Client: The target is a thioredoxin-dependent peroxiredoxin from Synechococcales: MSLDIGEKIPYFSLADQEGKQRSNKDIKGKPLVLFFYPKDDTPGCTAEACGFRDKYDLFQIFGAVVWGVSNDSQDSHRKFADKNKLPFPLLCDEDNSLRKQFGVPKVLGLIDGRVTFIMDSEGIIRYVFNDLLNGPQHVTEALRVLENIR

The starting design is an 85-residue minibinder: MEREEALRRELIEAFKEQVKKLLKLRKEGYSSEEASEIVYKFNGKKFFYKLYKILKKYIDEEISDDDLRDLFIFIFEEAVKEAKQ

Structure prediction before any mutation:
């Protein structure tokens, strides 16, 4: 069961692609865009990540933190981020524990889902966008929500 | 390799059949989660059996759960691309 609008996100701490621990405790007072994607280097995930990169200045104007999450290794994330010049952390959820904590569902019973959670400055979920078939739309939805929670 | 290409093609066609159902339900106004649940409920057993038959036809050795998951994600993404054309 996915976490939903109105819920406060649980504590978590995961290493990013550079080995730096990233925790929701460290970003208190800032909105968080947390996007779960299936796997580094797939076309849809690349389009999604590059979409967040291309609009990164807008996320920064909103004061929002943007973090990506997949079960890929630190080395995979580093290569993916370097290749695509991604300016934000990719969290290494190698055992899928964060994905399970947030309740991101599988699609067709097989495919790890693509879901973006947008939290306000108090860590409360304001929107959940679930669409495996359209990676770039996650960027559009996140910006729309952030504009409305200013 | 011709055998690996045949495996990929059969998997893509099987996934594409499901993706087309998902896209149709999305056009009808169902959410992504609703569409996935509907297709899984009504087609999942047949779909899983079809995947099993394809894999057994081309793969003689045990494949790890991680390798299979990765394969299916890559195949699914290709199927989505083809289904939208």
């Amino acid at each position: 069961m996915s976490l939903d609008i109105g819920e406060k996100i649980p504590y978590f701490s995961l290493a990013d692609q550079e080995g730096k621990q990233r925790s929701n405790k460290d970003i208190k007072g800032k909105p968080l865009v947390l996007f779960f994607y299936p796997k580094d280097d797939t076309p849809g995930c690349t389009a999604e990540a590059c979409g967040f990169r291309d609009k990164y200045d807008l996320f920064q104007i909103f004061g929002a933190v943007v973090w990506g999450v997949s079960n890929d290794s630190q080395d995979s994330h580093r290569k993916f981020a370097d290749k695509n010049k991604l300016p934000f952390p990719l969290l290494c959820d190698e055992d899928n524990s964060l994905r399970k904590q947030f309740g991101v569902p599988k699609v067709l019973g097989l495919i790890d889902g693509r879901v973006t959670f947008i939290m306000d400055s108090e860590g409360i979920i304001r929107y959940v966008f679930n669409d495996l078939l359209n990676g770039p739309q996650h960027v559009t939805e996140a910006l729309r929500v952030l504009e409305n929670i200013r | 390799m011709e055998r690996e290409e045949a495996l990929r093609r059969e998997l893509i066609e099987a996934f594409k059949e499901q993706v087309k159902k998902l896209l149709k339900l999305r056009k009808e106004g169902y959410s992504s989660e609703e569409a996935s649940e509907i297709v899984y409920k009504f087609n999942g057993k047949k779909f899983f059996y079809k995947l099993y038959k394809i894999l057994k036809k081309y793969i003689d050795e045990e494949i790890s759960d991680d390798d299979l998951r990765d394969l299916f994600i890559f195949i699914f993404e290709e199927a989505v691309k083809e289904a939208k054309q």

What is the site like?

Consultant: It is mostly loops. Target L108, L110, I111, L132 and L133 offer a hydrophobic surface, bordered by charged K39, R114 and D131 and by the stretch from T42 to G44. All structures and outcomes here are computed, and none has been confirmed by experiment.

Client: What does the first round, L22V/D70G, do?

Consultant: It is predicted to be strongly deleterious, leaving no reliable binding pose. In the parent sequence, the best design so far, binder L22 rests on target L108 and binder D70 forms a salt bridge with target K39. Valine has less reach, and glycine drops the charge and tends to weaken helices, so either could be responsible.

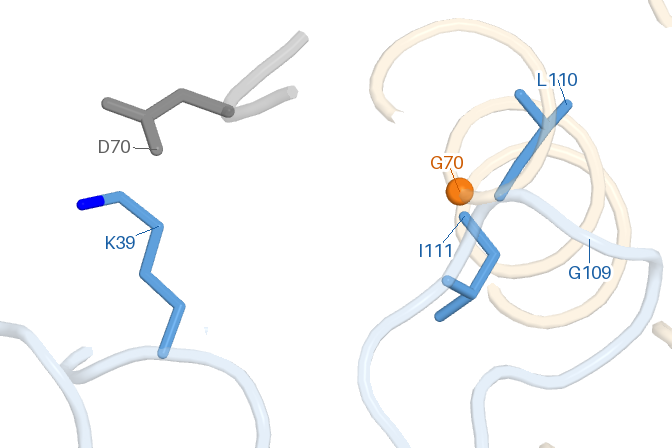
D70G is overlaid on the parent pose with target K39, L110 and I111, showing the old side chain in gray, the new in orange and target residues in blue. Here and below, any dashes link polar atoms that lie close in one sampled model; some don't hold up in repeat predictions, and the text doesn't count them.

Client: And R26L/S32E?

Consultant: Predicted affinity decreases sharply. Binder R26 loses its salt bridge to target D131, while the new E32 puts a negative charge beside that same aspartate. Trading attraction for repulsion probably outweighs E32's hydrogen bond to the backbone of target L132.

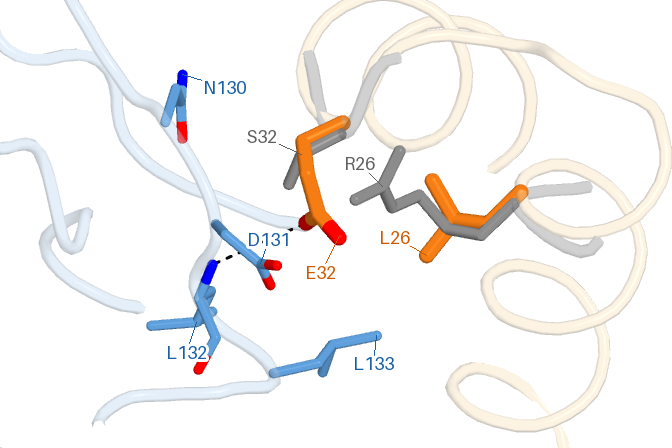
R26L and S32E are shown with target N130, D131, L132 and L133.

Client: What about S36D/E77D?

Consultant: This is predicted to be beneficial and becomes the parent sequence. Like the serine, binder D36 touches target V107 and hydrogen-bonds to the L108 backbone. The shorter D77 gives up a salt bridge to target R114, keeps hydrogen bonds to T42 and the G44 backbone, and settles against P43. Aspartate may suit these backbone contacts, but neither substitution can be credited alone.

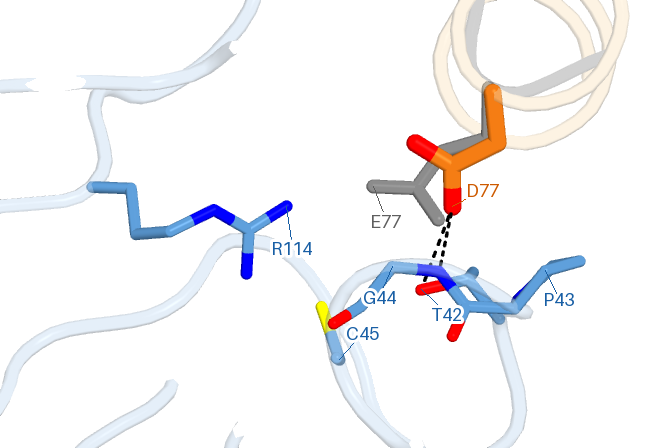
E77D is shown with target T42, P43, G44 and R114.

Client: How does S32A/Y40L/F74E fare?

Consultant: Predicted affinity increases, and all three are carried forward. Binder A32 rests against target N130 instead of bonding to its backbone, and L40 keeps target L108 but releases G109. E74 lacks the phenylalanine's steady contact with target K39 and T42. These changes are mostly losses and don't explain the gain.

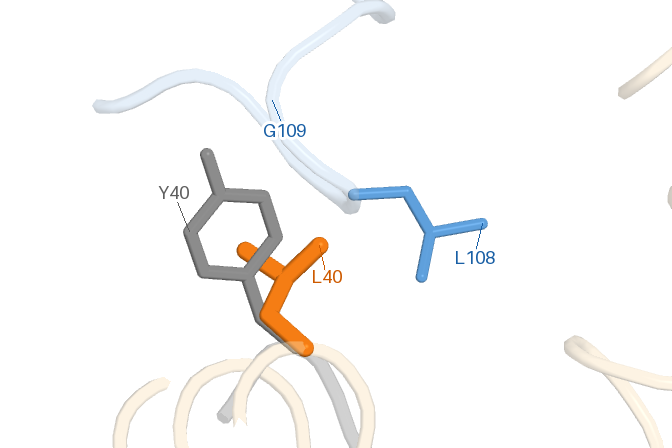
Y40L is shown with target L108 and G109.

Client: And R26H/E33A/F76A?

Consultant: Predicted affinity falls steeply, and no dependable pose emerges. The binder gives up the arginine paired with target D131, the glutamate bonded to N130, and the ring lying among L108, I111, L132 and L133. Their effects can't be separated here.

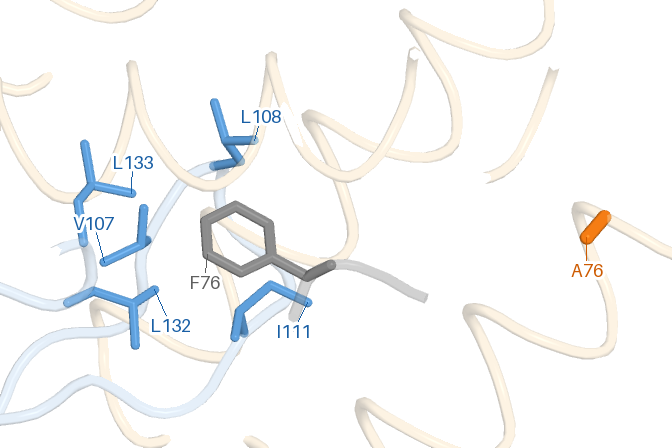
F76A is overlaid on the parent pose with target L108, I111, L132 and L133.

Client: What about R26Y alone?

Consultant: It is predicted to be strongly deleterious, again without a trustworthy pose. Tyrosine cannot replace the salt bridge to target D131, and its rigid ring may also fit poorly.

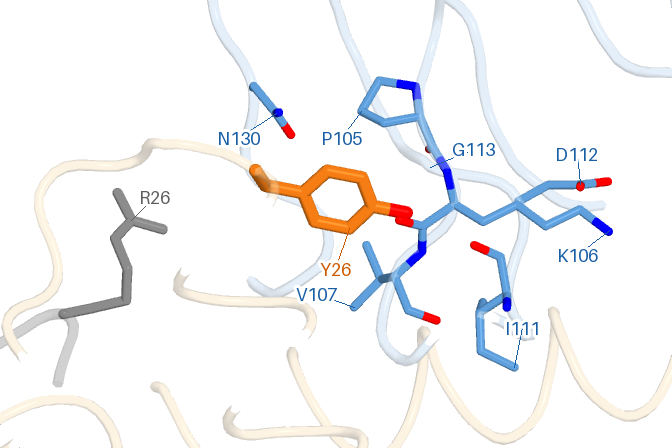
R26Y is overlaid on the parent pose with target K106, V107, D112 and N130.

Client: What happens with L40Y/E74F?

Consultant: Predicted affinity decreases. Yet binder Y40 regains target G109, and F74 lies against target D41, T42 and P43, so more contact need not help. This reversal suggests that the L40 and E74 pair contributes to the earlier gain.

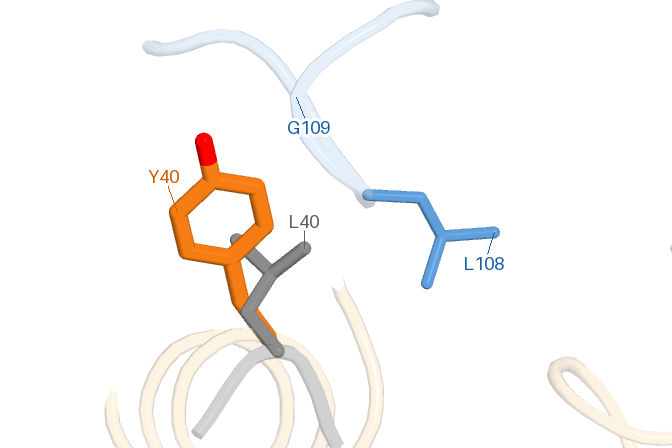
L40Y is shown with target L108 and G109.

Client: And V19I/D70Y/F72W?

Consultant: This round is predicted to be neutral, so the parent sequence stays. Binder position 19 still only grazes target L133, and W72 keeps target L110. Y70 lies against target K39 and T42, while binder D66 takes over the salt bridge to K39, possibly compensating for the lost charge.

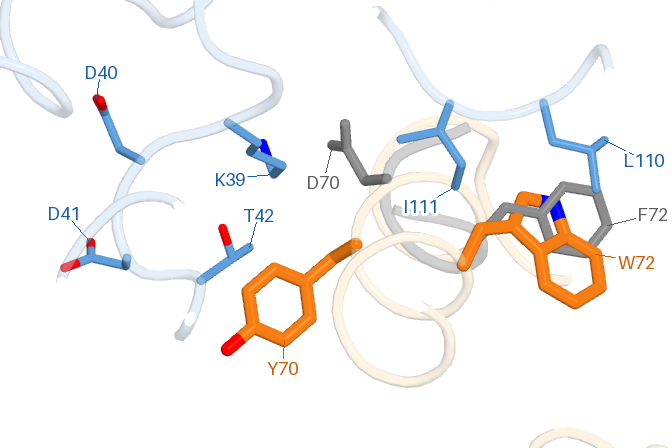
D70Y and F72W are shown with target K39, T42, L110 and I111.

Client: How about F15L/E74S?

Consultant: Predicted affinity decreases greatly. Binder F15 covers target L108, L110 and I111, whereas leucine holds none of them steadily. Position 74 has no lasting contact either way, which makes the missing ring the likelier cause.

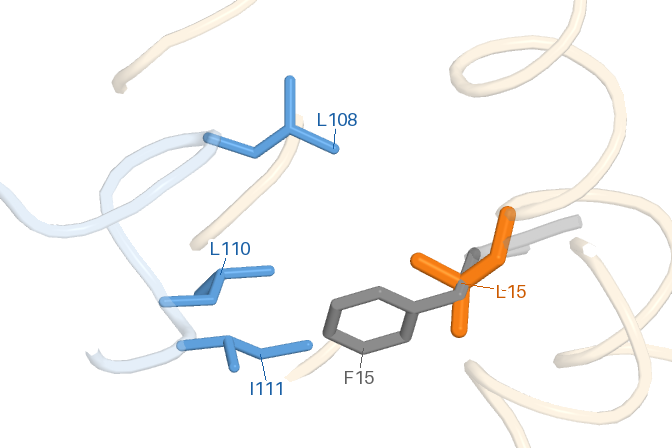
F15L is shown with target L108, L110 and I111.

Client: What does D77Y/K84F do?

Consultant: The pair is predicted to be strongly deleterious. Binder Y77 gains a hydrogen bond to target R114 but loses the one to the G44 backbone, and F84 loses the lysine's bond to the backbone of target L133. Those backbone bonds may help anchor the binder's fourth helix.

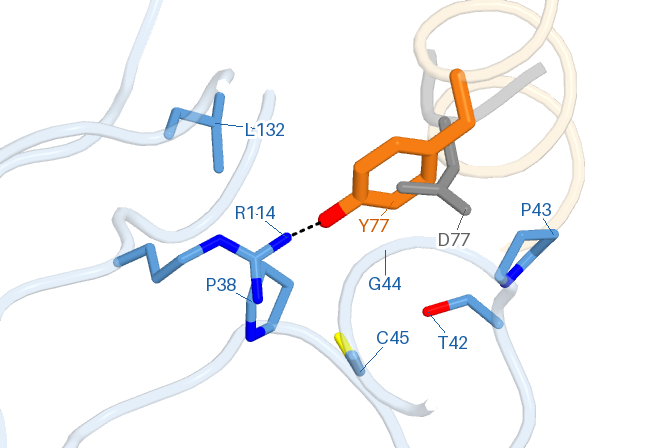
D77Y is shown with target T42, P43, G44 and R114.

Client: And D36N/F72W?

Consultant: Predicted affinity decreases. Both positions keep their contacts, and binder N36 even adds a bond to the backbone of target K106. Since F72W also appears in a neutral round, losing D36's charge is a plausible but unproven cause.

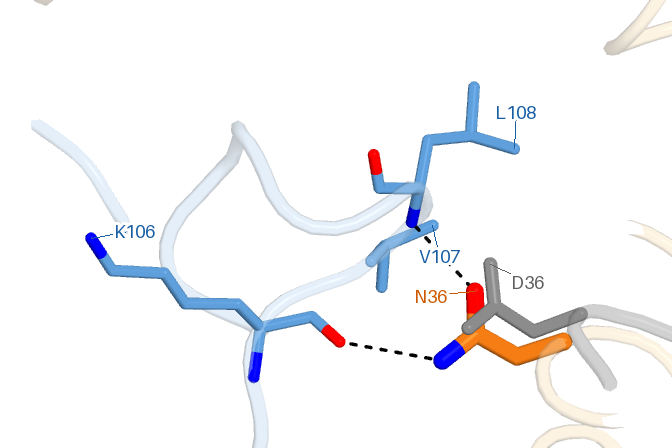
D36N is shown with target K106, V107 and L108.

Client: What about F15I/L23I/D36E?

Consultant: It is predicted to be highly deleterious, and the binder cannot be placed reliably. Isoleucines reshape the surfaces that meet target L108, L110, I111 and L133, while glutamate lengthens the residue bonded to the L108 backbone. Any of these could spoil the fit.

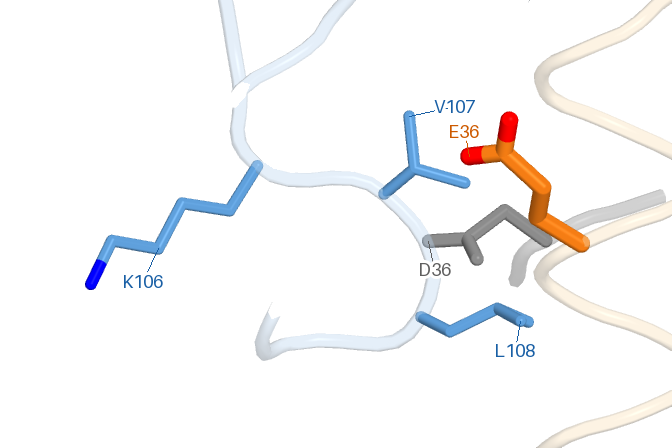
D36E is shown with target K106, V107 and L108.

Client: And L23V by itself?

Consultant: Predicted affinity drops sharply. Valine still touches target L133, but binder F15 loses target I111, and binder Q18 and F47 lose target L108. The shorter, branched side chain may change how the first helix sits.

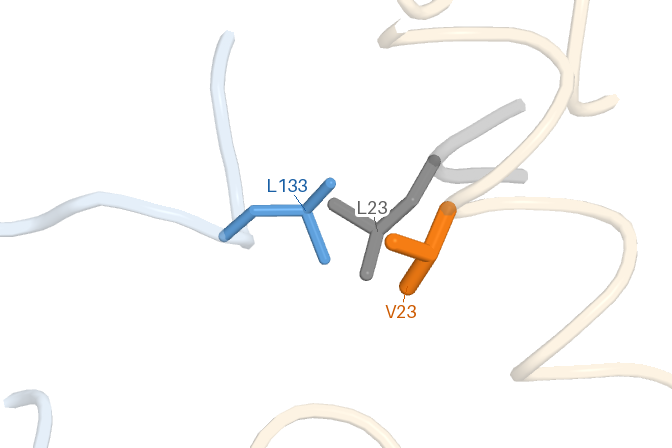
L23V is shown with target L133.

Client: How does F76L fare?

Consultant: It is predicted to be strongly deleterious, with no convincing pose. Binder F76 spans target L108 and I111 on one loop and L132 and L133 on another. Leucine is hydrophobic too, but probably too small to bridge them.

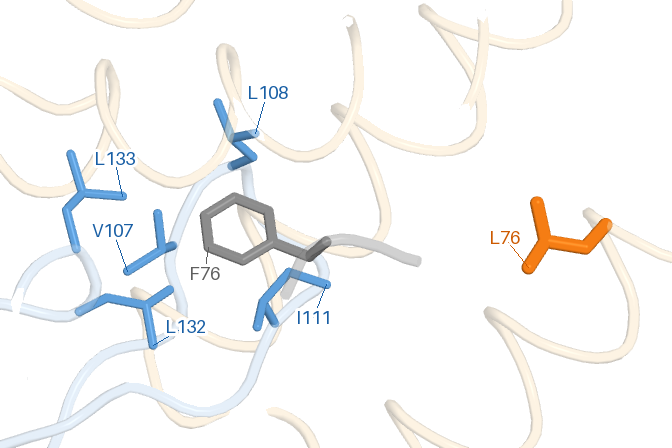
F76L is overlaid on the parent pose with target L108, I111, L132 and L133.

Client: What about F48L/R69D?

Consultant: Predicted affinity decreases. Binder L48 still meets target L110, while D69 loses the arginine's faint contact with target N71 and D112. A smaller hydrophobic side chain or an acid near D112 might be costly, but the contacts don't settle it.

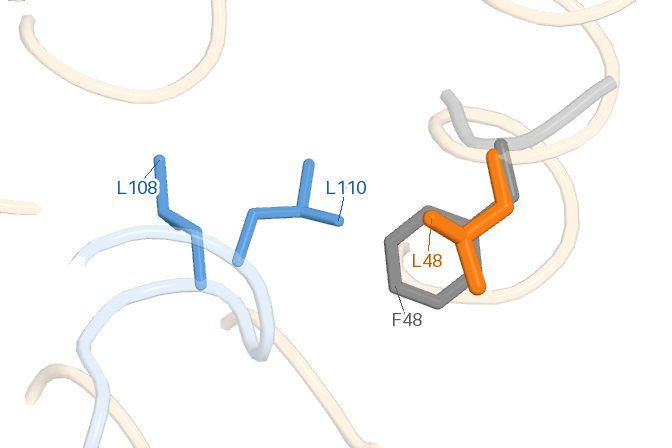
F48L is shown with target L108 and L110.

Client: And R26L alone?

Consultant: It is predicted to be deleterious. Leucine rests on target L133, which apparently doesn't repay the lost salt bridge to D131. The penalty is milder than for R26L/S32E, hinting that E32 adds harm there, though the parent sequences differ.

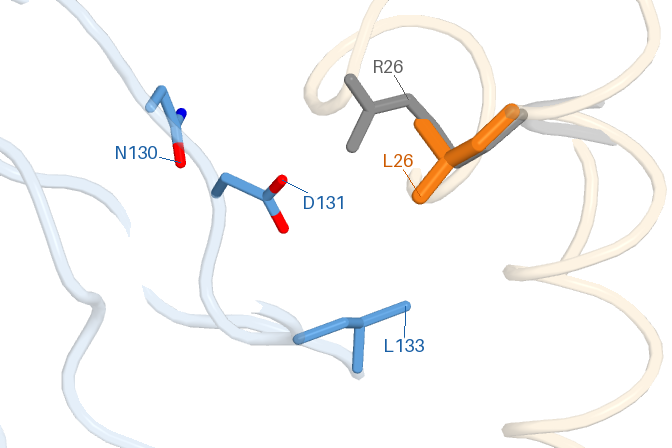
R26L is shown with target N130, D131 and L133.

Client: What does F42Q do?

Consultant: Predicted affinity increases, making this the parent sequence. Neither residue at this position in the binder's second helix touches the target steadily, so the contacts offer no explanation. An indirect effect through the binder's own fold is possible.

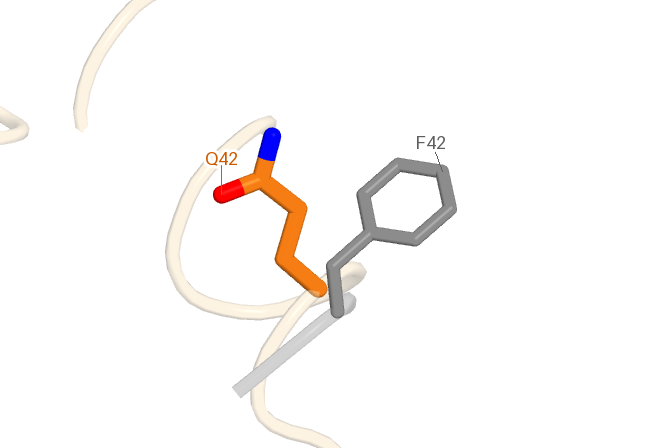
F42Q is shown with no target residue close enough to draw.

Client: Which design is best overall?

Consultant: The one carrying S32A/S36D/Y40L/F42Q/F74E/E77D, which is predicted to be far better than the start and has a confidently modelled interface: MEREEALRRELIEAFKEQVKKLLKLRKEGYSAEEADEIVLKQNGKKFFYKLYKILKKYIDEEISDDDLRDLFIEIFDEAVKEAKQ

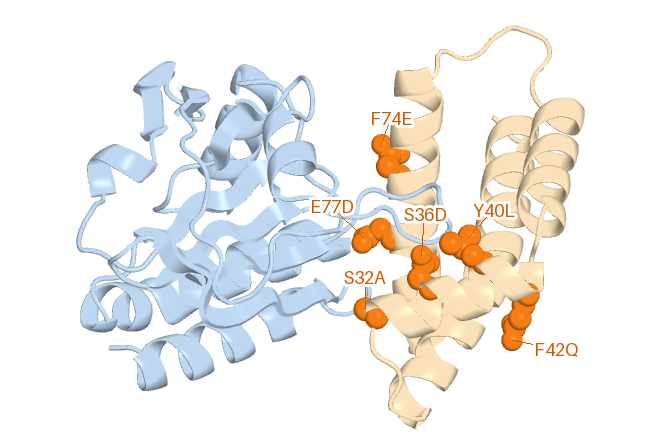
The final complex shows the target in pale blue and the binder in pale orange, with side chains that differ from the start as orange spheres.

Client: So what does this target want from a binder?

Consultant: The predictions favor a closely fitted hydrophobic center. Binder F76 bridges the target's two hydrophobic loops, binder L23 meets target L133, and binder F15 covers target L108, L110 and I111. Smaller or differently branched replacements fare badly, although F15 is never changed alone.

Around that center, they favor arginine at binder 26 for target D131, aspartates at 36 and 77 for the backbones of target L108 and G44, and probably lysine at 84 and an acid near target K39. Except for R26, that evidence comes from combined substitutions. They also prefer binder L40 and E74 together, and Q42, over the original aromatics. They argue against shrinking the central side chains, giving up the backbone hydrogen bonds or, tentatively, placing an acid beside target D131.